Substitutions in a nanobody against a Marinilabiliaceae protein

The target is the polyketide cyclase / dehydrase and lipid transport protein from Marinilabiliaceae.

Target sequence: MTKFEGPIRTIPHSSNVVFNFLSNFDHFESLLPPEKVTNWHSAGDTCRFTIEGIGDIGLKIIEKEPEKTIKYTADGKTPFNFFLWVQLKEIGENETKVKLTIKADLNPMLKMMVSSHVEKFLDVVTDAIVKYPYQI

Starting nanobody, numbered sequentially: ELQLVESGGGLVQAGGSLTVSCAASGRVFRITIMGWSRQAPGKERELVAGIYDSGSLQYADTVKGRFTISRDNAKNTLYLQMNSLKPEDTAMYYCAANVQDRRGETSDYWGQGTQVTVSG

Modelled complex:
Amino acid sequence: MTKFEGPIRTIPHSSNVVFNFLSNFDHFESLLPPEKVTNWHSAGDTCRFTIEGIGDIGLKIIEKEPEKTIKYTADGKTPFNFFLWVQLKEIGENETKVKLTIKADLNPMLKMMVSSHVEKFLDVVTDAIVKYPYQI
Amino acid sequence: ELQLVESGGGLVQAGGSLTVSCAASGRVFRITIMGWSRQAPGKERELVAGIYDSGSLQYADTVKGRFTISRDNAKNTLYLQMNSLKPEDTAMYYCAANVQDRRGETSDYWGQGTQVTVSG
């Protein structure tokens, strides 16, 4: 599988706060830029949306390691099979590092077409997670 | 299985135009991407242009504004119209398609290529 690693960023909140918010897709709609992601639907552990160019994507949460990791995979019809990890590491009081990683099943032609979109997705989603107004 | 056959390559002067085409035949469940790649002698194969299943288009930066990709679904044929050709566009041009089966597994199919030579 082809591996894509997003940037490591720091969130000024505890890993518990970040994890609890990210473990449910119903809060995610406001995170995503509407110019890149449309047709959002979610139901807790699952979501579905459209990425410009690539098409319809479904995600489901398949593993949760409290305060550390959330693992996702493709749900329903998708252009290719993949896994996504959101990894959290609390490095101080109210200070958590976040990293997103994708592993995708990409044949050569598909890889040439989609790799930049996957990299952009990781950057955009990581930025949105960092900038989210977590509960006070 | 999908079969891809390119045609329309040839010799053209710099600044000229050429259209290459790719006839697709065979039976597949779903084509997710069709597109063109190219390989110059001594270089790695690179993307030229592609069409997603959604209809969205993608071009390499080196060909934007000069090349146009299109697909005729009735004829099952992919086209690449190349304008303002440069000597650095000289390469073997390959048609490719990524297909997906009913289980979601993906496969690439490639043509044998058609040579485009741009003389200065």

All structures and binding effects described here come from computational prediction, not from experiment.

Problem: What do Q58→L in the binder's CDR2 loop and Q100→R in its CDR3 do to the starting design?

Solution: Predicted affinity falls sharply. Originally, Q58 hydrogen-bonds to the target's H117 and M113 backbone, and Q100 to its T78 backbone. Leucine cannot form such bonds, and arginine is longer and charged, so either could explain why the variant has no reliable placement.

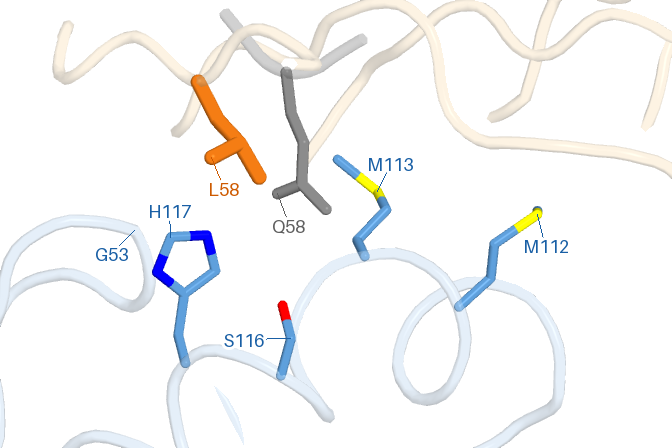
Q58→L near target M113 and H117, with the old side chain gray, the new one orange and target residues blue. These views use one predicted model apiece and draw its polar contacts as dashes; the discussion ignores those that don't recur across predictions.

Problem: How does the starting design fare with Y52→L and Q58→L, both in CDR2?

Solution: The variant scores far below it. Y52 normally rests against target G53, I54, M113 and V114 and hydrogen-bonds to the M113 backbone. Two leucines keep hydrophobic bulk but remove polar groups, which may be why the binding mode becomes uncertain.

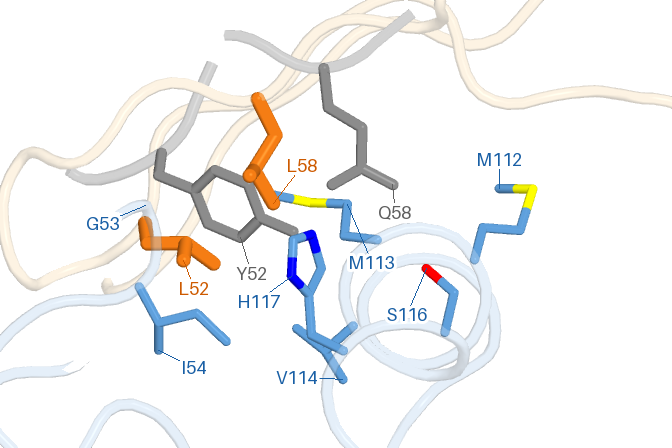
Y52→L and Q58→L beside target I54, M113 and H117.

Problem: What follows from R30→D in CDR1 with S54→N in CDR2?

Solution: Predicted affinity rises, and both substitutions are carried forward. R30 lies against target K77, pairing two positive charges, whereas D30 makes no steady contact. Binder residue 54 only grazes the target before and after. Elsewhere, a hydrogen bond to target N107 appears at binder N98, while binder T106 loses its bonds there. Relief of repulsion is a plausible cause, though neither substitution is tested alone.

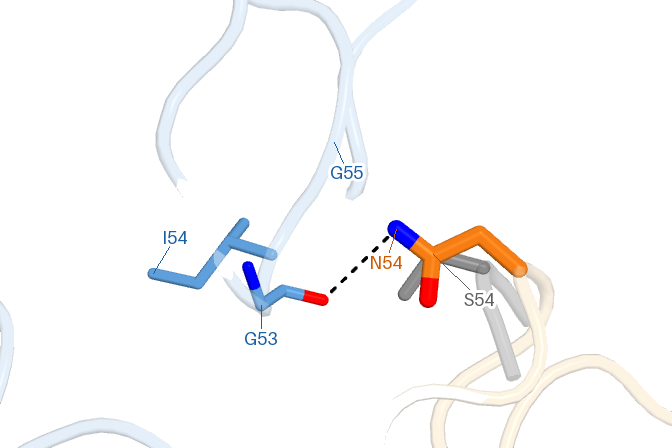
S54→N beside target G53, I54 and G55.

Problem: How does the best design so far respond to Y52→F with N98→L in CDR3?

Solution: The predicted effect is strongly negative. Phenylalanine lacks the hydroxyl that Y52 can offer the target's M113 backbone. Leucine might touch target L110 as N98 does, but cannot keep its hydrogen bond to target N107. No dependable complex emerges to show which loss matters.

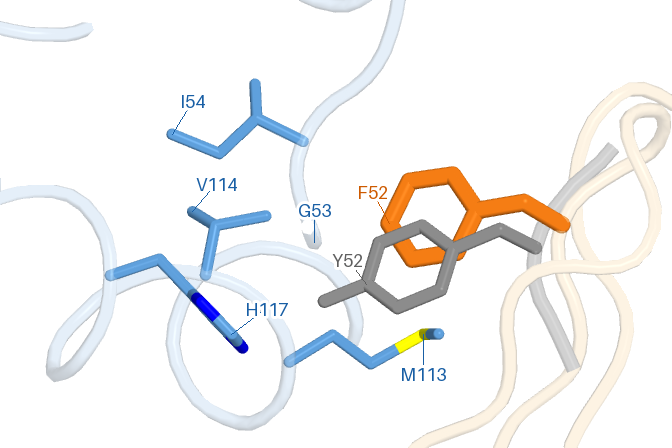
Y52→F near target G53, I54 and M113.

Problem: What about G35→N in CDR1 with N98→D?

Solution: This pair is predicted to impair binding severely, leaving the binder's position unresolved. G35 just brushes target M109, so a side chain there may crowd the interface. Aspartate would bring a charge to where neutral N98 meets the target's hydrophobic L110.

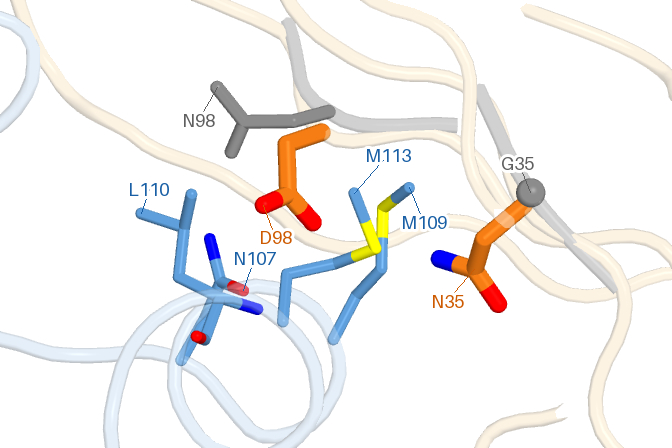
Overlay of G35→N and N98→D near target N107, M109 and L110.

Problem: What happens when Q58→I accompanies N98→L?

Solution: Predicted affinity decreases steeply, and the variant cannot be docked with confidence. Both amides become hydrocarbons, which probably costs their hydrogen bonds to target M113, H117 and N107.

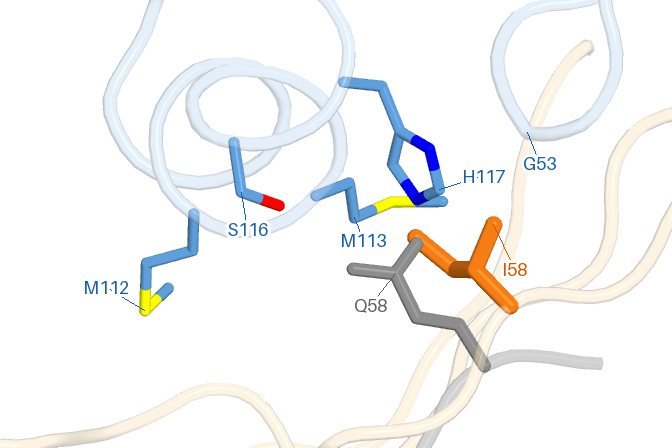
Q58→I beside target M113 and H117.

Problem: How do Y52→E and the CDR3 substitution D108→S perform?

Solution: The variant scores far below the best design so far and has no trustworthy pose. Glutamate removes the ring lying against target I54 and M113. Serine may be too short to replace D108, which contacts target N107, P108 and M109 and hydrogen-bonds to the M109 backbone.

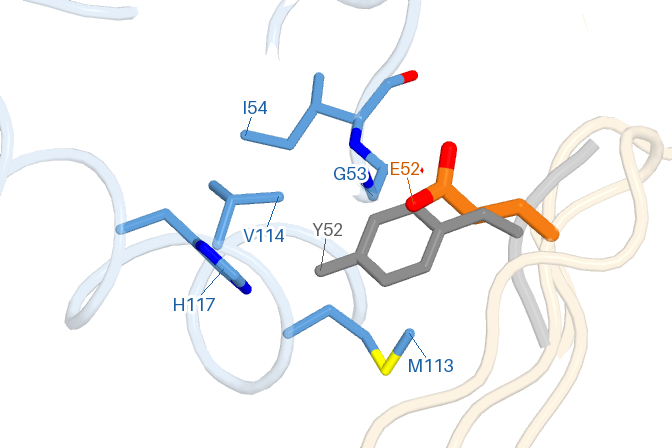
Overlay of Y52→E near target I54 and M113.

Problem: What is the effect of A96→S and G104→Y, both in CDR3?

Solution: Predicted affinity increases, making this the best design so far. Serine keeps alanine's contact with target M109. G104 only skims target N81, but Y104 lies against the target loop at G76, K77 and T78 and hydrogen-bonds to the K77 backbone. That added surface is the likelier explanation, although serine's share cannot be separated.

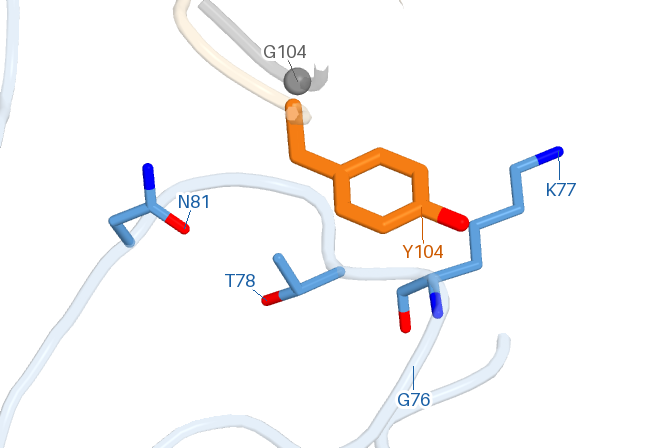
G104→Y beside target G76, K77, T78 and N81.

Problem: Building on that design, what do S96→T and N98→I do?

Solution: Their predicted effect is heavily negative, with no clear binding mode. Branched side chains may fit poorly where S96 meets target M109 and N98 meets target L110, and isoleucine cannot retain the hydrogen bond to target N107.

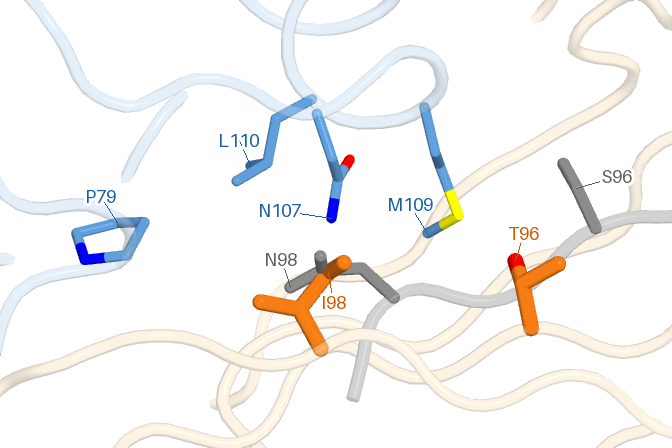
S96→T and N98→I near target N107, M109 and L110.

Problem: How does Q58→M combine with Q100→R?

Solution: Predicted affinity falls a long way, and the complex becomes uncertain. Methionine resembles glutamine in length but is a poor hydrogen-bond partner for target M113 and H117. Q100 now bonds to the target backbone at T78 and P79, an arrangement arginine may not reproduce.

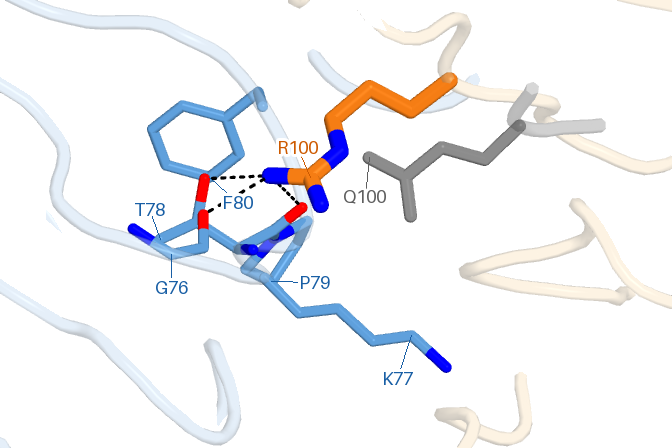
Q100→R beside target K77, T78 and P79.

Problem: And if Q100→R comes with S96→W?

Solution: Again the variant scores far below the best design so far, without a reliable placement. Tryptophan is probably too large for serine's spot against target M109, and glutamine's backbone bonds are again at risk.

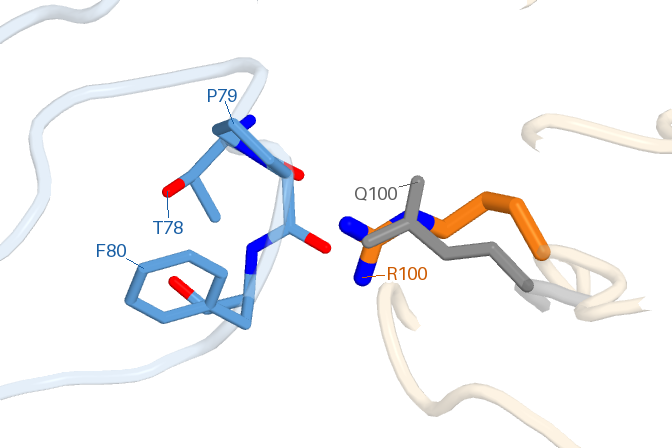
Overlay of Q100→R near target T78, P79 and F80.

Problem: What comes of I33→T in CDR1 with Y52→D?

Solution: A large decrease in predicted affinity follows, and no convincing pose is found. I33 touches target M109 and M113, while Y52 covers target I54 and M113 and now also hydrogen-bonds to H117. Smaller, more polar replacements presumably suit this hydrophobic patch poorly.

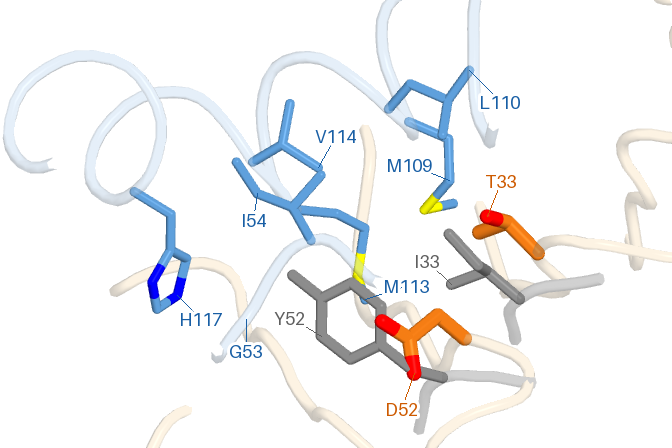
I33→T and Y52→D near target I54, M109, M113 and H117.

Problem: How do Q100→M and T106→D in CDR3 affect the design?

Solution: They are predicted to impair binding greatly, and the binder sits differently. Instead of Q100 bonding to target T78 and P79, M100 contacts target K3, W85 and K103. Where T106 touches target L110, D106 forms a salt bridge with target K103. These new contacts apparently cannot compensate for the old arrangement.

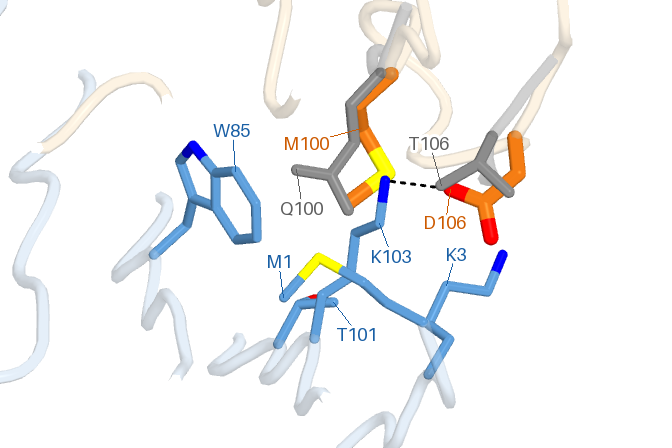
Overlay of Q100→M and T106→D near target K3, W85 and K103.

Problem: What results from S56→D in CDR2 and E105→D in CDR3?

Solution: Predicted affinity falls markedly. Binder residue 105 goes from grazing target N81 to hydrogen-bonding with it, but residue 56 loses its contact with target G53. Binder Y52 switches its backbone partner from target M113 to G53, and binder N54 and Q100 lose their bonds to target G53 and P79, respectively. This disruption may outweigh the gain.

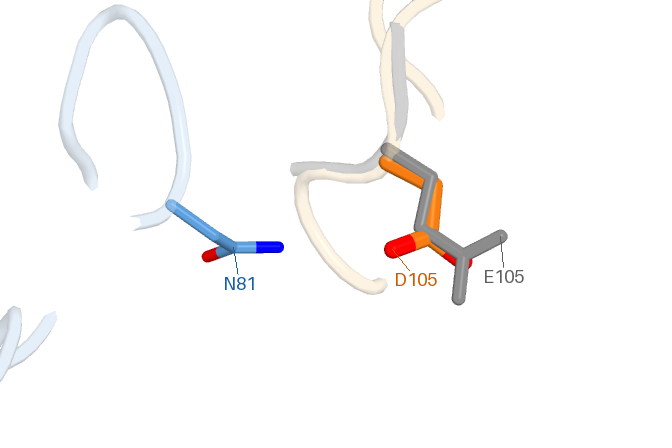
E105→D beside target N81.

Problem: What do Q100→E and Y104→G do together?

Solution: The predicted effect is strongly negative, and the pose is unresolved. Glycine removes the ring that rests on target G76, K77 and T78. Glutamate lacks glutamine's hydrogen-bond donor, which the target backbone at T78 and P79 may require.

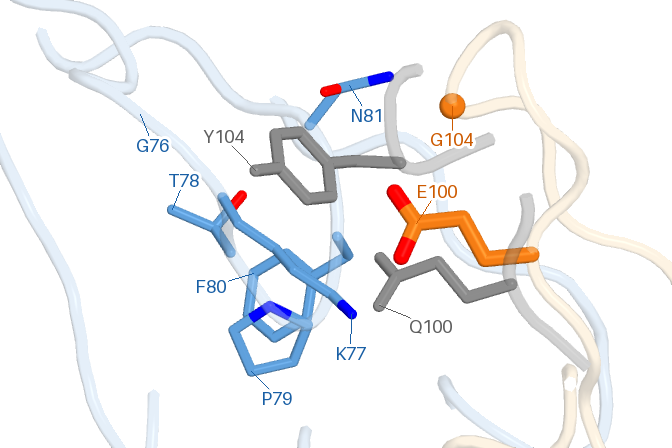
Q100→E and Y104→G near target G76, K77, T78 and P79.

The best design overall carries R30→D, S54→N, A96→S and G104→Y, and its predicted affinity is far above that of the start.

Final sequence: ELQLVESGGGLVQAGGSLTVSCAASGRVFDITIMGWSRQAPGKERELVAGIYDNGSLQYADTVKGRFTISRDNAKNTLYLQMNSLKPEDTAMYYCSANVQDRRYETSDYWGQGTQVTVSG

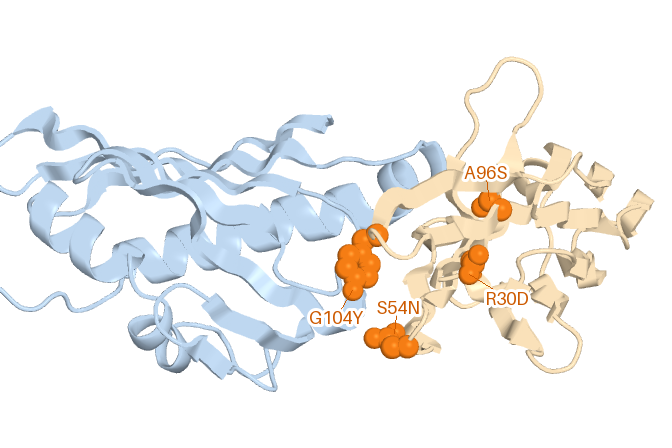
The final complex, with the target pale blue, the binder pale orange and side chains that differ from the start as orange spheres.

The predictions favor hydrophobic cover for the target's helical M109, M112 and M113, supplied by binder I33, Y52 and the framework residues L47 and W110. Around this patch they favor hydrogen bonding from the binder: tyrosine at 52, neutral amides at 58, 98 and 100, and aspartate at 108. Near target K77, the preferred binder has tyrosine at 104 and no positive charge at 30, while its positions 35 and 96 stay small beside target M109.

The changes to avoid appear to be replacing those amides with hydrophobic or charged residues, stripping Y52 of its ring or hydroxyl, crowding target M109, and placing aspartate at binder 56 or 106. Because every variant carries paired substitutions, these preferences for single positions remain inferences.